# Antibody Fv mutations against a Sulfurovum MOSC domain-containing protein

The target is a MOSC domain-containing protein from Sulfurovum: MKKVGKVCALFTLDKEIKAPYRQTLLTLDCQGIHDDKHYGSMMERTVLISSTESYTLIKEKIGILIPYGYLGKNLLIDFNPCNLPLGTQLKIGDTLLEIMQNCTLYNHLSTLNKRIPKLLKDDRGIFAKVVQLGHIHQEDTIFLLDTAS

Starting Fv, with the heavy and light chains each numbered sequentially: VH: EVQLQESGPSLVKPSQTLSLTCSVTGDSISFKVWSWIRKFPGNKLEYMGYITSADRAYYHPSLKSRISITRDTSKNQHYLQLSSVTTEDTATYYCANYKLTYWGEGTLVTVSA VL: DIVLTQSPATLSVTPGDSVSLSCRASQSVEKNLHWYQQKSHESPRLLIKYASVLLSGIPSRFSGSGSGTDFTLSINSVETEDFGMYFCQQSFAYPHTFGGGTKLEIK

This is the structural model for those sequences.
């Protein structure tokens, strides 16, 4: 296993309210994140991962401070995951996650600022599915699993 | 329904180790997070710590040198040990789940010479 | 550590009165503030999570508001079963901490 980063913040998203709820711990099973709006939905889309790099880019290029979680993802990590190949497995805390599709452009990002969708063309976040259940804590180390052969 | 019950001695002498058991019924402890909380005389509550499904424990920093939280999934129990106790550790001890939606009945532990 | 200050320490009321209990955090906890009730000889009971979300089975006369540092628990028309201790708790950062409590008592 190779250390590739860490968890910076954790959020659950409400079905009705667009504001995120910050968490110190997430509980994950094969249906996704407990208490999250995507729990029990498509396995490939139950966990949403974002990068601190996207928030930094918004601050540097547009000059506004978006509070963490307001880009609408569950797991905030300290590196951009959008270049990871489909099927890449990450060990995070007790869990094993498998990288799925990149998140696409969201119209709600335009309501934050019209420049954000284009600015984040390579850093809009990524979906993952839960392969091994468990818990993720703030500050957990993220490991990339080695490929056999 | 989930039920939690604390058990252990009600009187402990200073410098000894306080040991409590939480028995859980109505749910398995194997894949969940379980906590200990105490309430001092005068109604002050302290979140002591918790244990995860990977047997990793997280502790209040003031207790970190004296506390141990463990579990036994075959007995569906989790445990609190607090070493080197003083009279200031006299409190009602509760076990609970991580989100504090289920609480045990609580057990008063008195530390007295 | 994040300190939660509850006021008043004691609130004496007659059943039917409406009351507000305050919890103030030493730094922002966003909406990660929860309210518990503890009656005599009982364990604490979660009433409201995330400042304003009422748990299932809790009477609608209870409500919560606030974000950041200032939070309020309101009871509209206090009933006799409502007397007891009320605690706030933050889950924004480790260690998770509780307020010192407000005692709601009969006048």
């Amino acid at each position: 296993m190779k250390k590739v980063g860490k968890v910076c913040a954790l959020f659950t998203l409400d079905k009705e309210i667009k504001a995120p709820y910050r968490q110190t711990l997430l509980t994950l099973d094969c249906q996704g994140i407990h208490d999250d709006k995507h729990y029990g939905s498509m396995m490939e889309r139950t966990v949403l991962i974002s990068s601190t790099e996207s928030y930094t880019l918004i601050k540097e290029k547009i000059g506004i401070l978006i509070p963490y979680g307001y880009l609408g993802k569950n797991l905030l990590i300290d590196f951009n995951p959008c270049n990871l190949p489909l099927g890449t497995q990450l060990k995070i805390g007790d869990t094993l996650l498998e990288i799925m599709q990149n998140c696409t452009l969201y119209n709600h990002l335009s309501t934050l600022n019209k420049r954000i969708p284009k600015l984040l063309k390579d850093d809009r976040g990524i979906f993952a599915k839960v392969v091994q259940l468990g818990h993720i804590h703030q500050e957990d180390t993220i490991f990339l699993l080695d490929t056999a052969s | 329904e989930v039920q939690l019950q604390e058990s252990g001695p009600s009187l402990v002498k200073p410098s000894q180790t306080l040991s409590l058991t939480c028995s859980v019924t109505g749910d398995s402890i194997s894949f969940k997070v379980w906590s200990w909380i105490r309430k001092f005389p005068g109604n002050k509550l302290e979140y002591m710590g918790y244990i995860t499904s990977a047997d990793r424990a997280y502790y209040h920093p003031s207790l970190k040198s004296r506390i141990s939280i463990t579990r036994d999934t075959s007995k569906n129990q989790h445990y609190l040990q607090l070493s080197s106790v003083t009279t200031e550790d006299t409190a009602t001890y509760y076990c609970a789940n991580y989100k504090l939606t289920y609480w045990g009945e609580g057990t008063l532990v008195t530390v007295s010479a | 550590d994040i300190v939660l200050t509850q006021s008043p320490a004691t609130l004496s009321v007659t059943p039917g009165d409406s009351v507000s209990l305050s919890c103030r955090a030493s730094q922002s906890v966003e909406k990660n503030l929860h309210w518990y009730q503890q009656k005599s000889h009982e364990s604490p009971r979660l009433l409201i999570k995330y400042a304003s979300v009422l748990l299932s089975g809790i009477p609608s006369r209870f409500s919560g508001s606030g974000s950041g540092t200032d939070f309020t628990l309101s009871i509209n028309s206090v009933e006799t079963e409502d007397f007891g201790m009320y605690f706030c708790q933050q889950s924004f950062a480790y260690p998770h901490t509780f307020g010192g409590g407000t005692k709601l008592e009969i006048k």

All structures and binding effects described here are computed predictions, and none is an experimental finding.

## Heavy Tyr50→Phe, heavy Tyr98→Leu and light Ala93→Phe

Carrying these three mutations, the Fv is predicted to bind far more weakly than the starting sequence, which stays the parent. In the parent, heavy Tyr50 and Tyr98 both rest against target Leu25 and hydrogen-bond to target His137 and Thr24, respectively. Light Ala93 only grazes target Thr24. The mutant lacks both hydroxyls and adds bulk to CDR-L3, but it cannot be placed reliably, and no single mutation can be blamed.

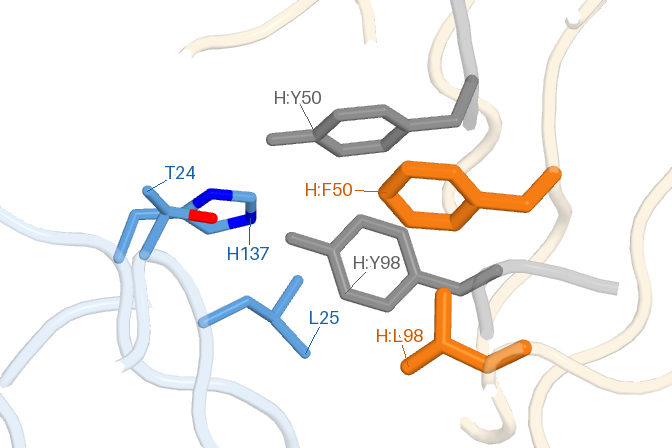
Heavy Tyr50→Phe and Tyr98→Leu, with old side chains in gray, new ones in orange and target Thr24, Leu25 and His137 in blue. Each close-up shows one of several predicted models, with close polar atoms joined by dashes; the text follows the consensus of the predictions, so the two can differ.

## Heavy Tyr50→Lys, heavy Ser53→Glu and light Ser91→Val

The modelled interface for this mutant is far worse than that of the parent sequence. Charged side chains replace heavy Tyr50, which lies against target Leu25 and His137, and heavy Ser53, which hydrogen-bonds to target His135. Light Ser91 has only marginal contact with target Thr24. The charges may suit this partly nonpolar patch poorly, but there is no dependable structure to check.

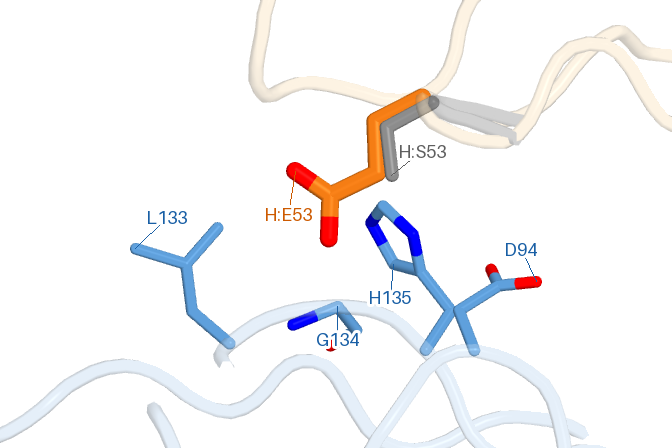
Heavy Ser53→Glu, overlaid on the parent's pose, with target Asp94, Leu133, Gly134 and His135.

## Heavy Tyr50→Phe

The heavy Tyr50→Phe mutant shows essentially unchanged predicted binding and is not kept. The ring still meets target Leu25 but loses its packing and hydrogen bond with target His137, while light Tyr94 gains a hydrogen bond to target Thr24. The heavy Tyr50 hydroxyl appears dispensable, so its loss alone is unlikely to explain the first mutant.

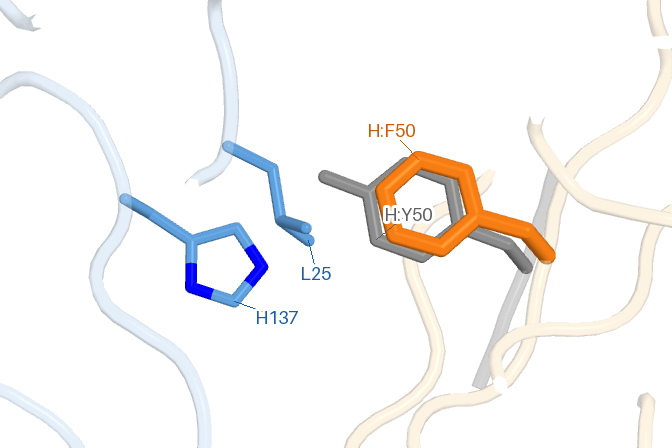
Heavy Tyr50→Phe beside target Leu25 and His137.

## Heavy Phe31→Pro

For heavy Phe31→Pro, predicted affinity holds about steady, and the parent is retained. Phenylalanine in CDR-H1 leans on target Leu133, whereas proline only brushes target His135. Heavy Tyr58 also loses contact with target His137, and light Tyr94 gains hydrogen bonding to target Thr24. Either these shifts offset each other or the lost contacts contribute little.

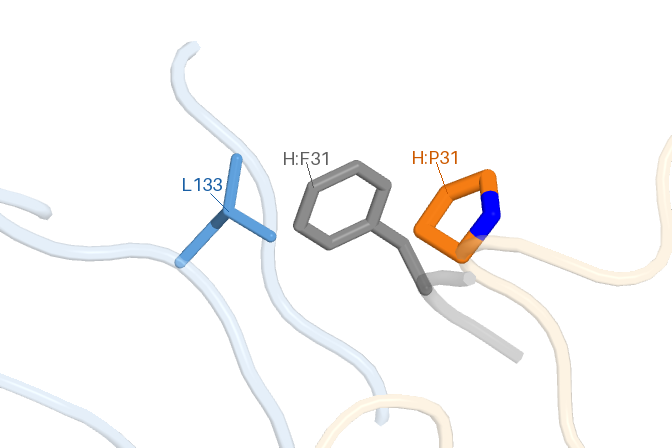
Heavy Phe31→Pro beside target Leu133.

## Heavy Lys99→Leu

With heavy Lys99→Leu, the Fv forms a weaker predicted interaction than the parent, so lysine stays. This CDR-H3 residue hydrogen-bonds to target Gln23 and forms a salt bridge with target Asp35. Leucine can do neither, which plausibly explains the decline, although the mutant's placement is uncertain.

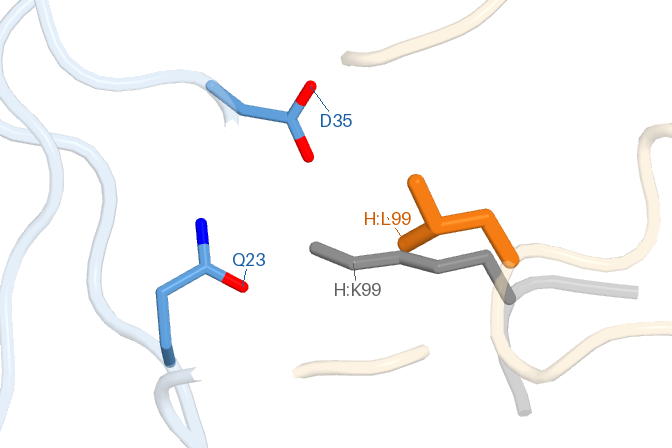
Heavy Lys99→Leu with target Gln23 and Asp35.

## Heavy Tyr98→Glu

The interface for heavy Tyr98→Glu is predicted to be better, and this mutant becomes the parent sequence. Glutamate keeps the tyrosine's contact with target Leu25 but not its hydrogen bond to target Thr24. Light Tyr94 now bonds to that threonine, and heavy Lys99 loses its salt bridge to target Asp35. These contacts do not readily explain the gain, since the light Tyr94 bond also appears in neutral mutants.

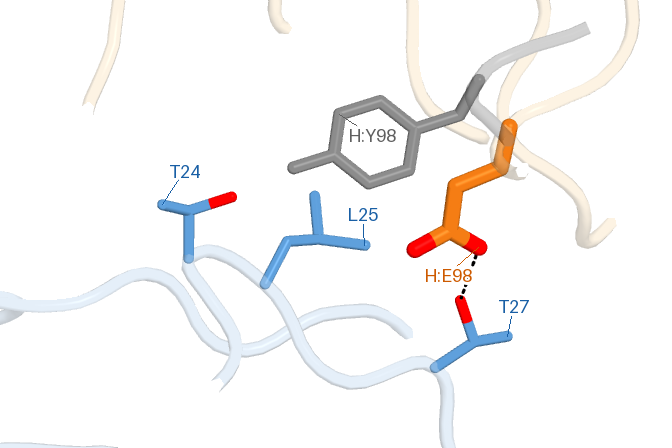
Heavy Tyr98→Glu with target Thr24, Leu25 and Thr27.

## Heavy Glu98→Met, light Asn32→Asp and light Phe92→Gln

This mutant shows far poorer predicted binding and is dropped. In the parent, heavy Glu98 contacts target Leu25, light Asn32 hydrogen-bonds to the backbone of target Arg22, and light Phe92 lies against the same arginine. Aspartate lacks asparagine's hydrogen-bond donor and glutamine lacks an aromatic face, so the hold on target Arg22 may suffer. No reliable complex emerges to confirm this.

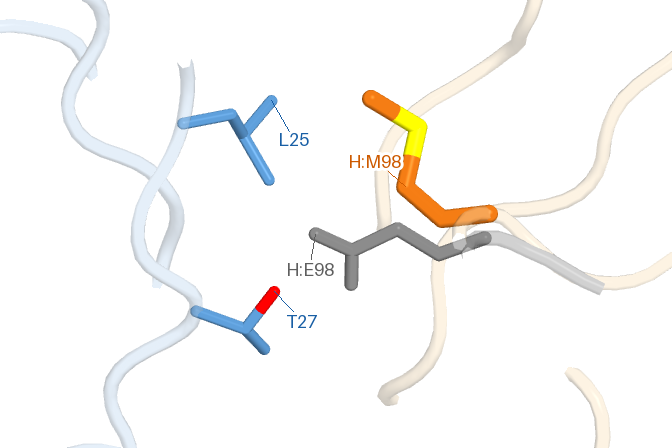
Heavy Glu98→Met with target Leu25 and Thr27.

## Heavy Val33→Glu

For heavy Val33→Glu, computed affinity declines sharply, and valine stays. Valine in CDR-H1 sits against target Leu25 and His135. Glutamate keeps both contacts and adds hydrogen bonds to target Thr27 and His135, while heavy Ser53 loses its own bond to that histidine. Burying a carboxylate beside a leucine probably costs more than the new bonds return.

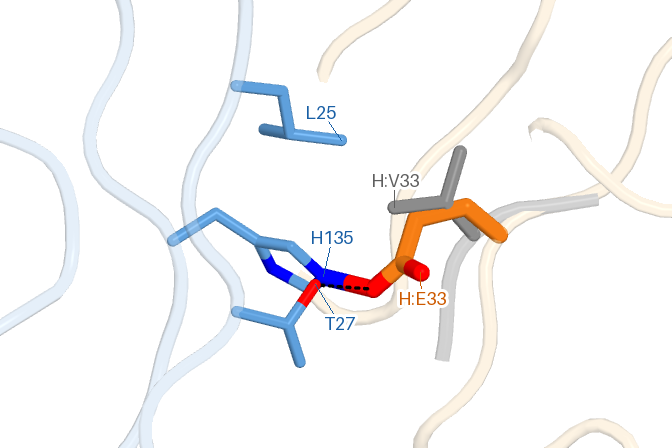
Heavy Val33→Glu among target Leu25, Thr27 and His135.

## Heavy Ala54→Ser

Carrying heavy Ala54→Ser, the Fv roughly matches the parent in predicted binding, and the mutation is not adopted. Alanine in CDR-H2 touches target Asp94, and serine turns that contact into a hydrogen bond. The new bond may merely replace those that both groups would make with water.

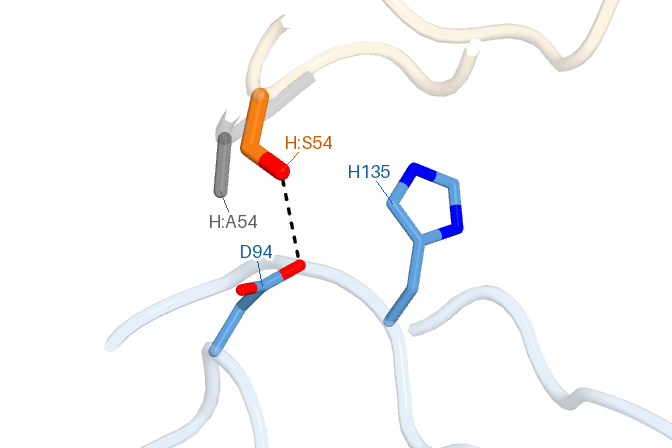
Heavy Ala54→Ser with target Asp94 and His135.

## Light Leu55→Met

The modelled interface for light Leu55→Met is about equal to that of the parent, which is retained. Neither side chain makes lasting contact with the target from this CDR-L2 position, consistent with the lack of effect.

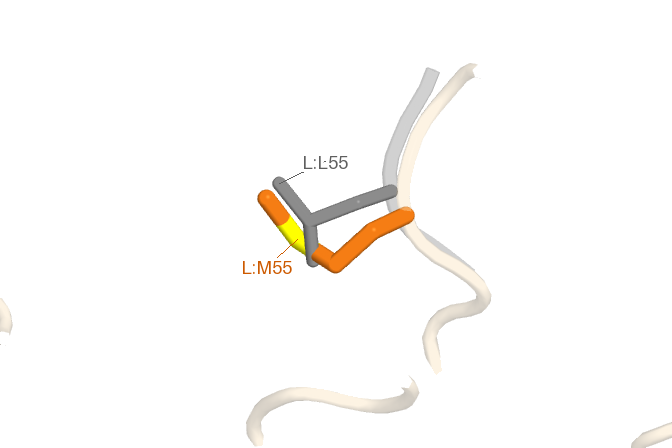
Light Leu55→Met, with no target residue near enough to draw.

## Heavy Arg56→Gly, light Asn32→Leu and light Tyr50→Phe

This mutant shows much poorer predicted binding and is set aside. In the parent, heavy Arg56 forms salt bridges with target Asp94 and Asp140 and hydrogen-bonds to target His137. Light Asn32 bonds to the target Arg22 backbone, while light Tyr50 rests on target Tyr21 and bonds to target Gln23. The mutations remove the polar groups behind all these bonds, a likely cause, but the mutant has no trustworthy pose and their effects cannot be separated.

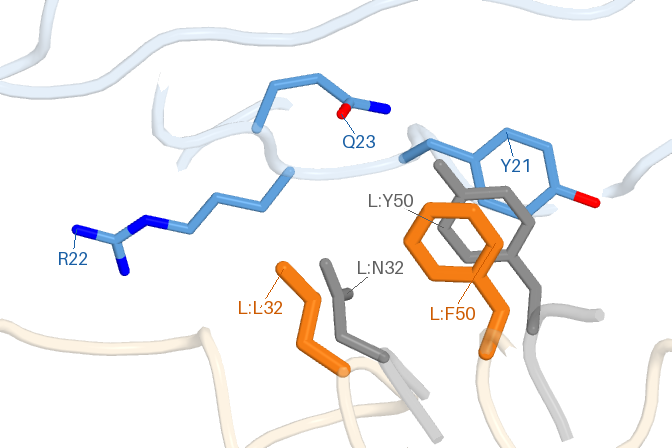
Light Tyr50→Phe and Asn32→Leu with target Tyr21, Arg22 and Gln23.

## Light Tyr94→Glu

For light Tyr94→Glu, predicted affinity improves, and the mutation joins heavy Glu98 in the parent sequence. Tyrosine in CDR-L3 touches and hydrogen-bonds to target Thr24; glutamate does both with target Thr24 and His137. Heavy Thr52 also comes against target Leu25 as heavy Glu98 loses its packing there. The carboxylate probably helps by linking polar partners on two separate stretches of the target.

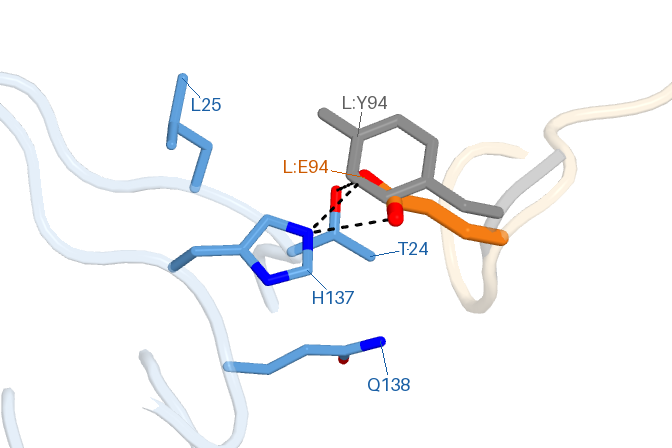
Light Tyr94→Glu with target Thr24, Leu25, His137 and Gln138.

## Heavy Phe31→Tyr, Arg56→His and Tyr58→Leu

With these three heavy-chain mutations, the predicted interaction is far weaker than the parent's, and none is kept. Heavy Tyr31 preserves the contact with target Leu133. Heavy His56 loses the salt bridges to target Asp94 and Asp140, heavy Leu58 scarcely reaches target His137 where tyrosine packed against it, and heavy Tyr50 comes off target Leu25. Lost charge pairing is a plausible cause, though lost packing may matter too.

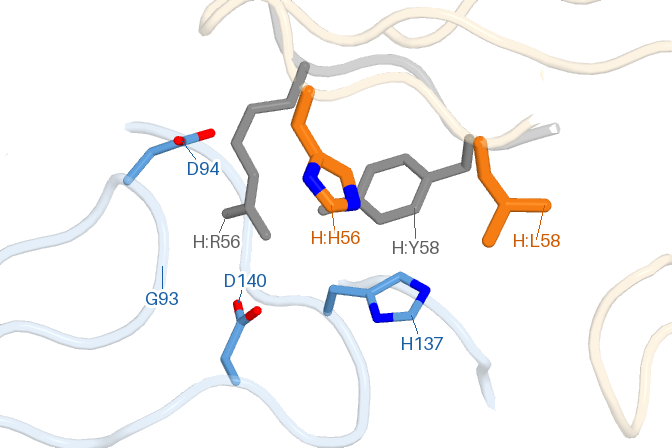
Heavy Arg56→His and Tyr58→Leu with target Gly93, Asp94, His137 and Asp140.

## Heavy Glu98→His, light Leu55→Met and light His96→Phe

The computed interface for this mutant is better than the parent's, and all three mutations carry forward. Heavy His98 settles against target Leu25, where glutamate only skims target Leu25 and Thr27. Light Phe96 trades histidine's hydrogen bond to target Thr24 for packing against it. Light Met55, neutral when tried alone, still makes no stable contact. Closer packing around target Thr24 and Leu25 may explain the gain, but the credit belongs to the set.

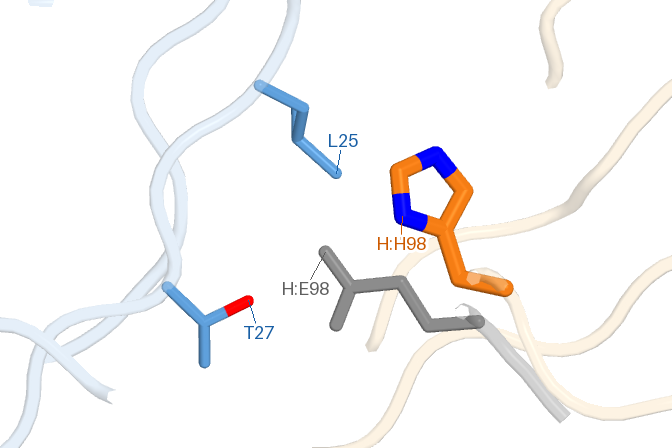
Heavy Glu98→His with target Leu25 and Thr27.

## Heavy His98→Met

The heavy His98→Met mutant shows about the same predicted binding, so histidine stays. Both side chains lie against target Leu25, and heavy Lys99 regains its salt bridge to target Asp35 while losing its bond to target Gln23. This tolerance hints that the light-chain mutations drove the decline in the earlier heavy Met98 mutant, although the backgrounds differ.

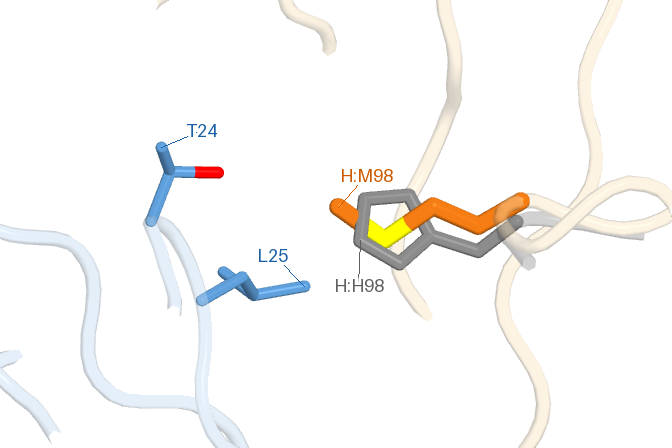
Heavy His98→Met with target Thr24 and Leu25.

## Heavy Tyr98→His with light Leu55→Met, Tyr94→Glu and His96→Phe

The best design overall differs from the start by these four mutations. It is predicted to bind far better than the starting Fv, and its interface is modelled with confidence.

Final sequence: VH: EVQLQESGPSLVKPSQTLSLTCSVTGDSISFKVWSWIRKFPGNKLEYMGYITSADRAYYHPSLKSRISITRDTSKNQHYLQLSSVTTEDTATYYCANHKLTYWGEGTLVTVSA VL: DIVLTQSPATLSVTPGDSVSLSCRASQSVEKNLHWYQQKSHESPRLLIKYASVLMSGIPSRFSGSGSGTDFTLSINSVETEDFGMYFCQQSFAEPFTFGGGTKLEIK

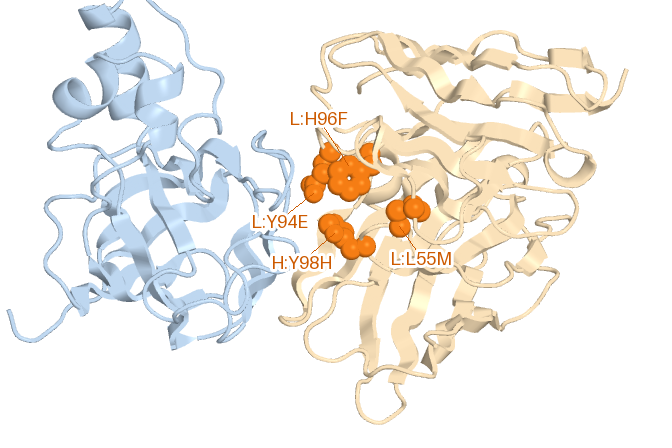
The whole final complex, with the target in pale blue, the Fv in pale orange and side chains that differ from the start as orange spheres.

## What the predictions favor

The predictions favor packing around target Thr24 and Leu25, bordered by well-matched polar groups. Target Leu25 is covered by a small nonpolar residue at heavy 33, an aromatic ring at heavy 50, heavy Thr52, and histidine or methionine at heavy 98. Glutamate at light 94, bridging target Thr24 and His137, is a gain on its own, while phenylalanine at light 96 is supported only in combination.

They also favor keeping heavy Lys99 near target Gln23 and Asp35. On evidence from combined mutations only, the same goes for heavy Arg56 opposite target Asp94 and Asp140, heavy Ser53 and Tyr58 at target His135 and His137, and light Asn32, Tyr50 and Phe92 along target Tyr21 to Gln23. Heavy 31, heavy 54 and light 55 tolerate the single mutations tried.

The changes to avoid are a carboxylate at heavy 33, even though it adds hydrogen bonds, leucine at heavy 99, and the removal of several polar or aromatic contacts at once.